Interviewer: What is the target?

Designer: A Trm112 family protein from Pseudomonadota. The sequence used here may be just one domain of it.

Interviewer: These are the two chains.

Target: MDTKHLDMIVCPVTKSPLQHLDSERLAQMNTAIDAGGVHNHAEQSVSESLGEALVTHDGRVIYPIVDGIPILLEEESIDWNQIVE

Starting binder, a 92-residue minibinder: SEKREILRLFIKNFFKFMKRTGDPGRALEVLRKAFSDEFRQFFTEEFYTRLFEVAQEYLKKHKGDDGSFDEDDFTDEEFEEIVEALKDFIRE

Co-folded model of the target and the binder:
Amino acid sequence: MDTKHLDMIVCPVTKSPLQHLDSERLAQMNTAIDAGGVHNHAEQSVSESLGEALVTHDGRVIYPIVDGIPILLEEESIDWNQIVE
Amino acid sequence: SEKREILRLFIKNFFKFMKRTGDPGRALEVLRKAFSDEFRQFFTEEFYTRLFEVAQEYLKKHKGDDGSFDEDDFTDEEFEEIVEALKDFIRE
């Protein structure tokens, strides 16, 4: 999804604006995913590295992008706090 | 056009969400919450009704073998047929 369309969508839970997860944080998340320690909101293990993701402006709620489509489903969202440190 | 691009985006997201949830009603609810009011102004209630009908036809078409939804993305041709079917139900 290109930057032009991000202003048309919001987090469906909090209504917060969304932005692309930066490459440094994406790499941190993918490292944790590869180690097997990441679970989504539905408590399902996240097993595949993410090529892109969106995050709320507070840096807290991560939505994967799959095939160019942000998966704005709460159950598939990832809480950044499980990645931190 | 910009409206056609917005339509494509909405339809792609809707079917992706429907496929992941197995529930067209849930997919629609999420998209209505996730798209801003400015963006949603182009979609009528008739559009939503028609989209729901197309979703049911899609589910019938792809259900018969094992009930799985995991592998079936639209072909480019199927996607364009859906866009053509729905374009007349959006505002200006």

Where is the site?

Designer: It spans the target's N-terminal region, including Met8, Val10 and Pro12, and a later loop, whose nonpolar stretch from Ile69 to Leu73 leads into helical Glu75 and Glu76. The binder meets it mainly with helices 1 and 2 and the loop that follows. All structures and binding effects here are computed, not measured.

Interviewer: Each step is compared with the parent, the best design so far. What does Lys16Leu do in binder helix 1?

Designer: It comes out level in the prediction, so the parent stays. Lysine lies against the target's Val66, Ile69 and Ile71 and forms a salt bridge with Asp67. Leucine keeps only the isoleucines, which suggests the bridge is dispensable.

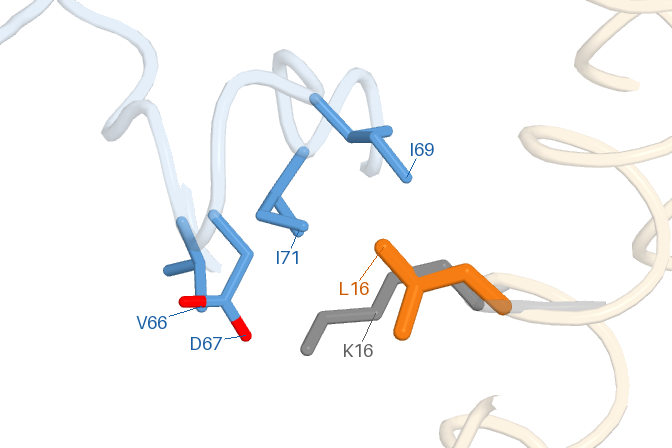
Lys16Leu beside target Val66, Asp67, Ile69 and Ile71, with the old side chain gray, the new one orange and target residues blue. The close-ups each come from a single predicted structure, whose polar contacts are dashed; the text counts only contacts that most of the models share.

Interviewer: And Arg20Gln, a turn along that helix?

Designer: It is expected to hurt badly and is dropped. Arginine rests on the target's Ile71 and pairs with Glu76. With glutamine, the binder cannot be placed reliably. A shorter, polar side chain may cover that surface poorly.

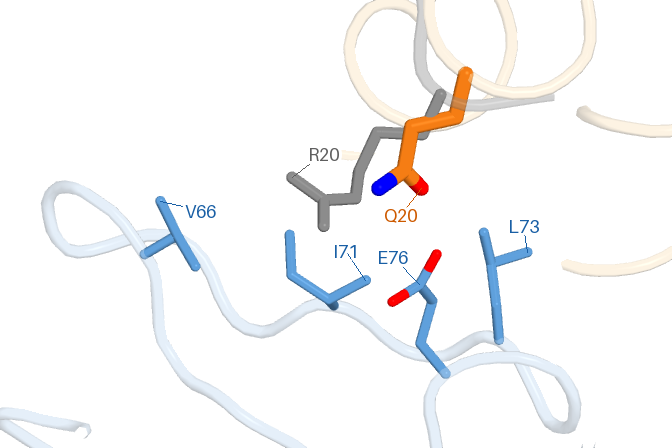
Arg20Gln with target Val66, Ile71, Leu73 and Glu76.

Interviewer: What about Lys12Ile, Asn13Val, Arg20Phe and Arg26His together?

Designer: The set comes out behind in the prediction and is discarded. Binder positions 12 and 13 have little contact before or after. Phe20 lies against the target's Ile71, Leu73 and Glu76 without the salt bridge, while His26 has a hydrogen bond to Glu75 where arginine has a charge pair. The lost bridges may matter, but no replacement can be singled out.

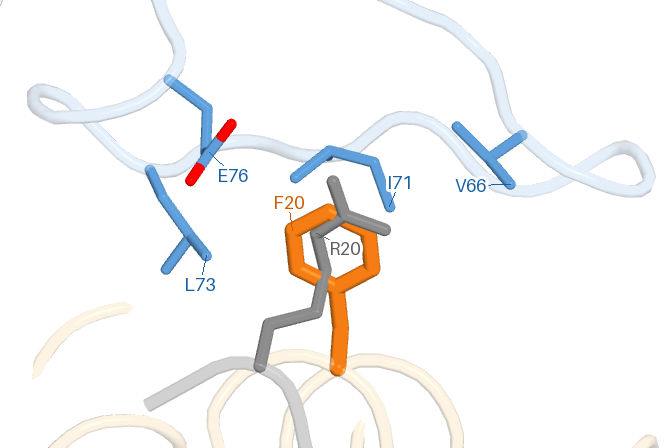
Arg20Phe with target Val66, Ile71, Leu73 and Glu76.

Interviewer: How does Phe17Tyr fare in helix 1?

Designer: It is expected to help, and it enters the parent. Phenylalanine sits against the target's Ile71, Leu72 and Leu73. Tyrosine still meets Ile71 and Leu72, adds Pro70, and hydrogen-bonds to the backbone of Pro70 and Leu72. Its hydroxyl probably satisfies polar groups in the loop that a plain ring cannot.

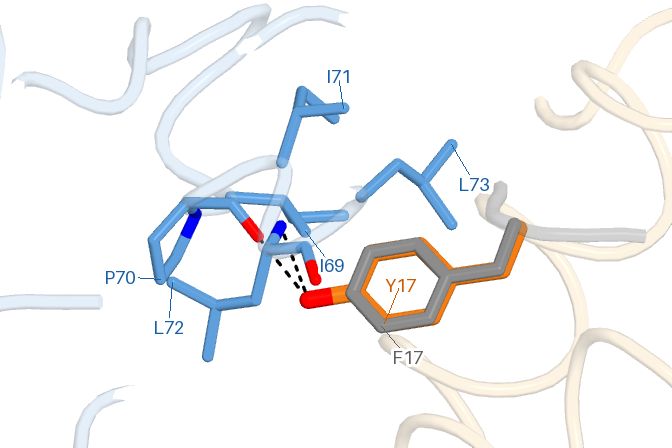
Phe17Tyr with the target loop from Ile69 to Leu73.

Interviewer: Next is Ile6Ala, early in the same helix.

Designer: This comes out ahead in the prediction and is kept. Isoleucine presses against the target's Met8, which alanine only grazes. Meanwhile, binder Lys12 gains contact with target Ile69, and binder Phe35 loses Ile9. The contacts offer no clear explanation, though less bulk might let the helix settle differently.

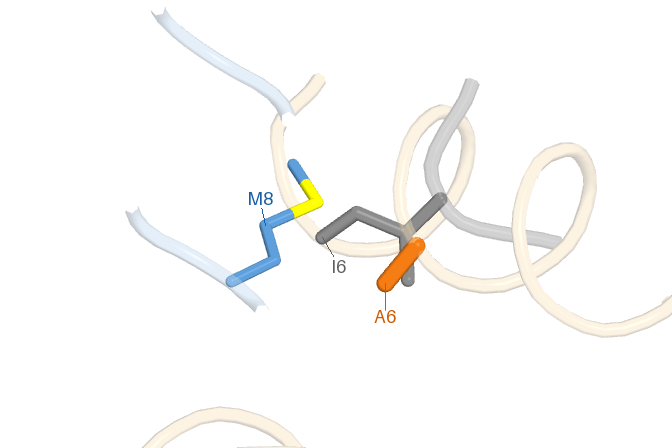
Ile6Ala beside target Met8.

Interviewer: What happens with Lys16Val?

Designer: The prediction hardly moves, and lysine stays. Valine retains the target's Ile69 but gives up Val66, Ile71 and the Asp67 bridge. Binder Glu5 also picks up target Lys4. As with leucine, modest nonpolar contact seems enough here.

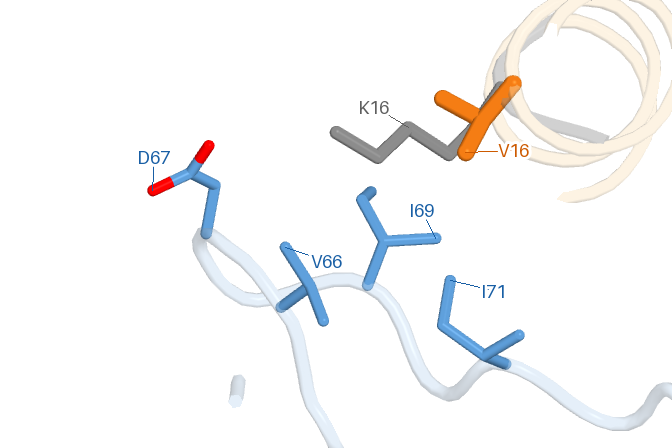
Lys16Val with target Val66, Asp67, Ile69 and Ile71.

Interviewer: And Glu2Ile, near the binder's N-terminus?

Designer: It is expected neither to help nor to hurt, so it is left out. Glutamate just brushes the target's Met8, while isoleucine makes fuller contact. Extra nonpolar surface at this edge apparently adds little.

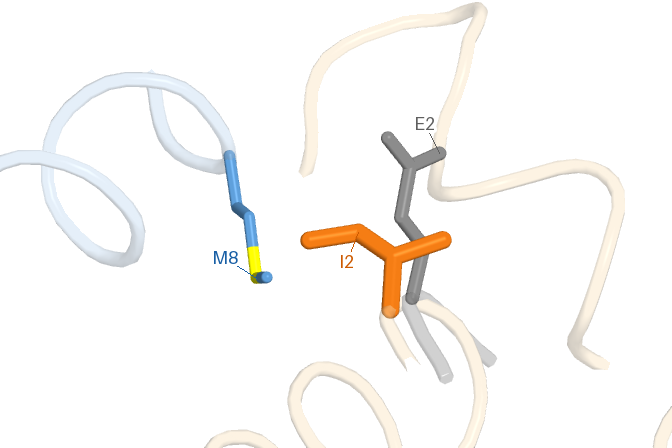
Glu2Ile beside target Met8.

Interviewer: In helix 2, what does Arg26Met do?

Designer: It comes out far behind in the prediction, and arginine remains. The salt bridge to the target's Glu75 disappears, and methionine finds no lasting partner. Binder Ala6 and Ala34 gain contacts, but Tyr17 loses target Pro70, and Val30 loses Pro12 and Leu72. The charge pair may hold this helix in position.

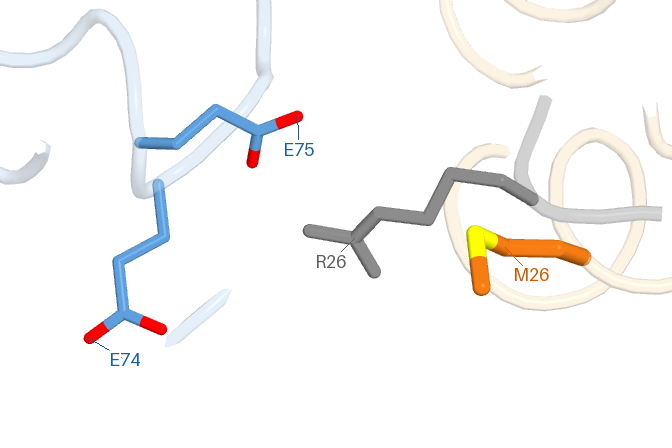
Arg26Met near target Glu74 and Glu75.

Interviewer: How about Arg20Met?

Designer: The prediction puts it even with the parent, which is retained. Methionine cannot form the salt bridge with the target's Glu76, but still touches that residue and Ile71, and adds Leu73. Alongside glutamine and phenylalanine, this suggests that long, flexible nonpolar reach can stand in for charge, although those were tested on an earlier parent.

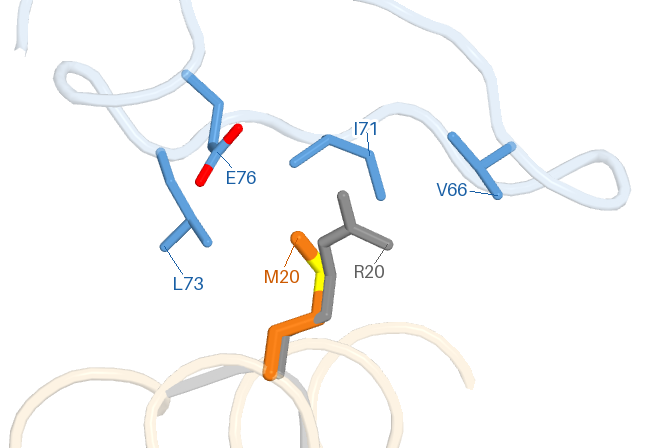
Arg20Met with target Val66, Ile71, Leu73 and Glu76.

Interviewer: What of Phe35Tyr, in the loop after helix 2?

Designer: That replacement is expected to hurt and is not kept. Phenylalanine leans on the target's Met8. Tyrosine does too, adding Ile9 and a hydrogen bond to His5, while binder Glu5 loses its own bond to His5. The hydroxyl may merely displace an existing partner, though that does not fully explain the setback.

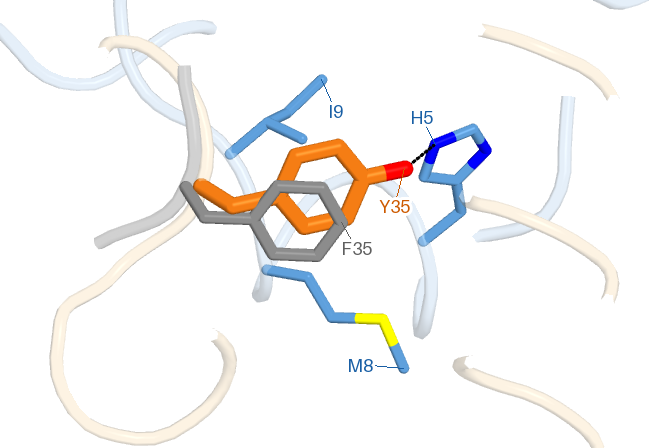
Phe35Tyr with target His5, Met8 and Ile9.

Interviewer: And Val30Ile, within helix 2?

Designer: It is expected to hurt a great deal, so valine stays. Valine nestles against the target's Pro12, Leu72 and Leu73, whereas isoleucine keeps only Leu73. Binder Glu5, Lys12 and Tyr17 lose contacts too, despite gains at Phe35 and Phe39. The space is probably so snug that an extra carbon shifts the binder.

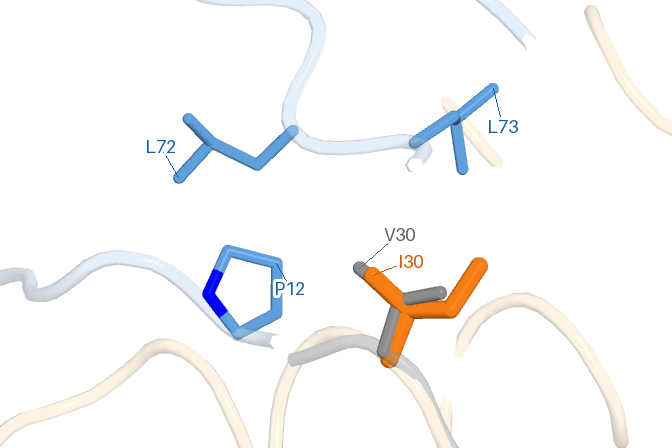
Val30Ile with target Pro12, Leu72 and Leu73.

Interviewer: The next step combines Leu9Phe, Lys12Ile, Asn13Leu and Lys33Leu.

Designer: Together they come out ahead in the prediction and give the new parent. Phe9 keeps leucine's contacts with the target's His5 and Met8 and also reaches Pro70. Leu13 meets Pro70 where asparagine meets Ile69. Ile12 stays on Ile69, and Leu33 preserves both the Pro12 contact and the backbone hydrogen bond to Lys15. Broader nonpolar coverage is a plausible reason, but the credit belongs to the whole set.

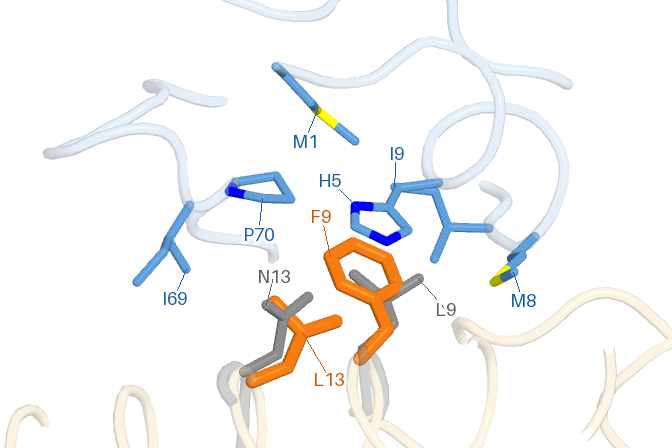
Leu9Phe and Asn13Leu with target His5, Met8, Ile69 and Pro70.

Interviewer: What does Arg26Lys change?

Designer: Very little in the prediction, so the parent stands. Lysine forms the same salt bridge with the target's Glu75. Given the methionine result, positive charge seems to matter more than which basic residue supplies it.

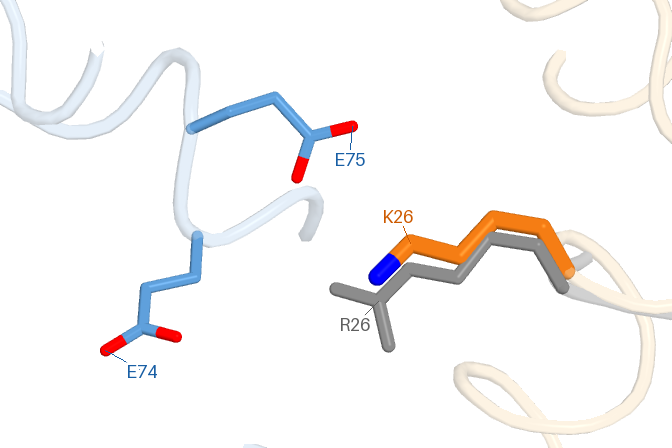
Arg26Lys near target Glu74 and Glu75.

Interviewer: And Glu5Ile in helix 1?

Designer: The predicted result is a tie, and glutamate is retained. It has a salt bridge to the target's Lys4, a hydrogen bond to His5 and contact with Met8. Isoleucine keeps only Met8. Those polar bonds may gain little over contact with water.

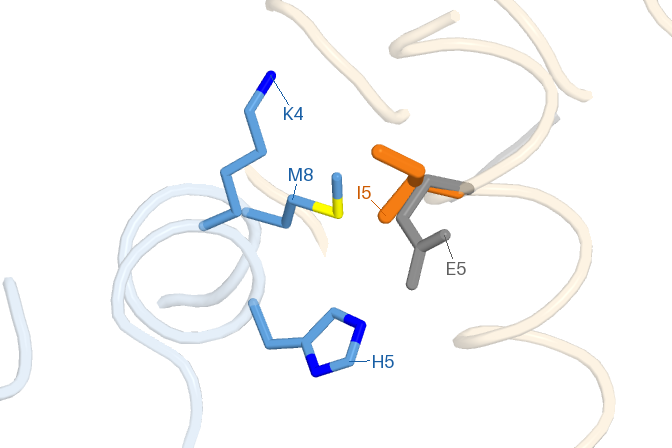
Glu5Ile with target Lys4, His5 and Met8.

Interviewer: What about Val54Lys, in helix 4?

Designer: No real change is expected, and it is not adopted. Neither side chain makes lasting contact with the target, which probably explains the indifference.

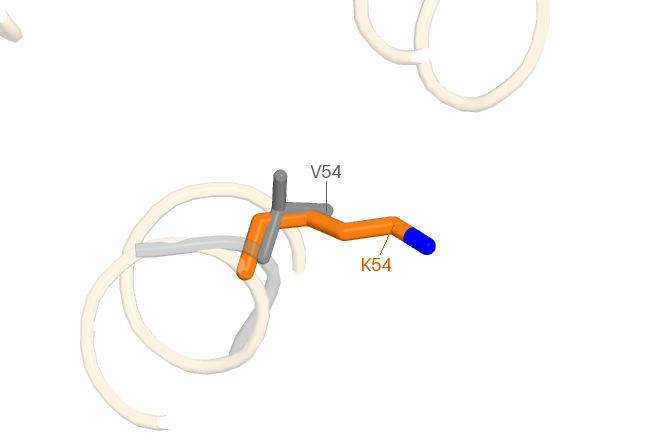
Val54Lys, with no target residue near enough to draw.

Interviewer: How do Glu5Ser, Phe9Lys, Leu13Asp and Thr21Leu do together?

Designer: They come out far behind in the prediction and are dropped. In the parent, these positions meet the target's Lys4, His5, Met8, Pro70 and Leu73. Afterwards, there is no trustworthy model of the complex. Burying charges at binder positions 9 and 13 against nonpolar Pro70 could be costly, but the individual effects are unknown.

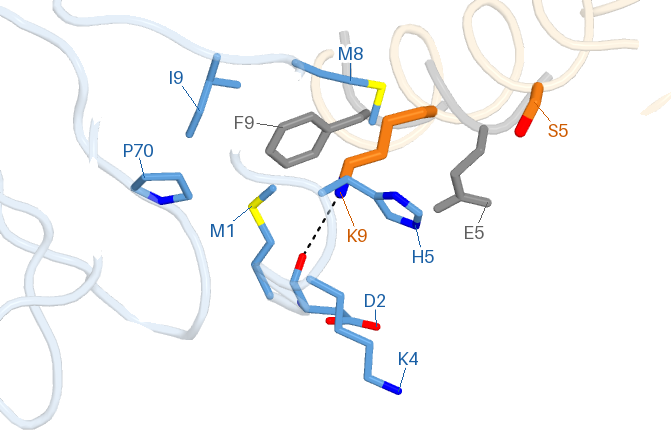
Phe9Lys and Glu5Ser with target Lys4, His5, Met8 and Pro70.

Interviewer: And Glu5Thr, Ala6Arg, Lys16Tyr and Ala34Trp as a group?

Designer: They are expected to hurt severely, and none is kept. Thr5 only skims the target's Lys4 and His5, Arg6 adds a salt bridge to Asp7, and Tyr16 keeps lysine's contacts with Ile69 and Ile71. Trp34 retains the backbone bond to Val10, reaches Pro70, Leu72 and Leu73, and hydrogen-bonds to Leu72's backbone. However, binder Tyr17 loses Pro70 and Ile71, and Ile12 loses Ile69. Tryptophan may crowd Tyr17, though this step cannot isolate that.

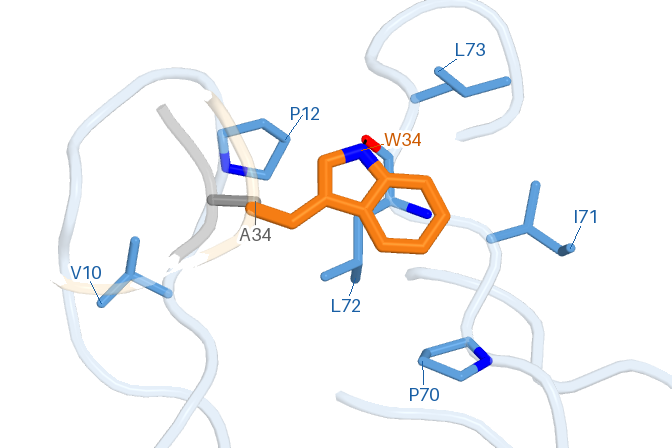
Ala34Trp with target Val10, Pro12 and Pro70 through Leu73.

Interviewer: What does Phe35Met do in the binder's loop?

Designer: It comes out about even in the prediction, leaving the parent unchanged. Phenylalanine now rests on the target's Met8 and Ile9, while methionine only brushes Met8 and Val10. Binder Phe10 and Ser36 gain contacts as Tyr17 and Val30 lose some, so the shifts may cancel.

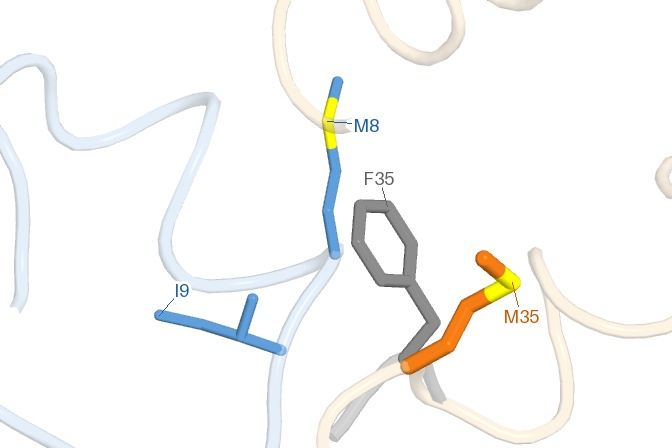
Phe35Met with target Met8 and Ile9.

Interviewer: And Arg40Asp, in helix 3?

Designer: The expected effect is neutral, so arginine stays. It sits near the target's Lys15, a like charge. Aspartate removes that pairing but forms no lasting contact, suggesting the repulsion is minor.

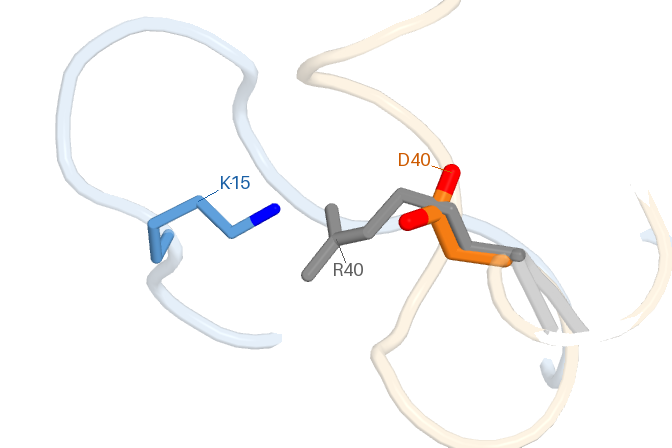
Arg40Asp near target Lys15.

Interviewer: Which design is best overall?

Designer: The one carrying Ile6Ala, Leu9Phe, Lys12Ile, Asn13Leu, Phe17Tyr and Lys33Leu. It comes out far ahead of the start in the prediction, and its interface is modelled with confidence.

Its sequence is: SEKREALRFFIILFFKYMKRTGDPGRALEVLRLAFSDEFRQFFTEEFYTRLFEVAQEYLKKHKGDDGSFDEDDFTDEEFEEIVEALKDFIRE

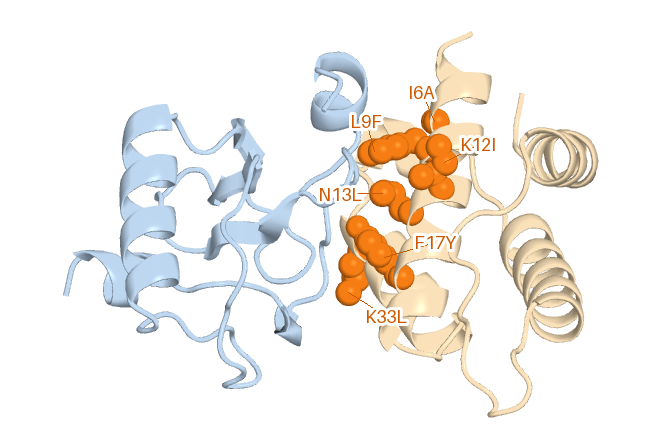
The final complex, with the target pale blue, the binder pale orange and side chains that differ from the start as orange spheres.

Interviewer: So what does this target want from a binder?

Designer: The predictions favor nonpolar coverage with a few well-placed polar bonds. Binder Tyr17 supplies both, lying along the target's loop and bonding to its backbone. Position 30 suits valine, position 26 needs a positive charge for target Glu75, and position 20 takes a long, flexible arginine or methionine. Alanine is preferred to isoleucine at 6, and Phe9, Ile12, Leu13 and Leu33 are favored as a set. Binder Ala34 and Ser36 bond backbone to backbone with target Val10 and Met8, while positions 2, 5, 16 and 40 tolerate the single replacements tried.

The predictions argue against extra bulk at 30, losing the charge at 26, glutamine at 20 and tyrosine at 35. Less certainly, since the evidence comes from combined replacements, they also discourage charges at 9 and 13 and a large ring at 34.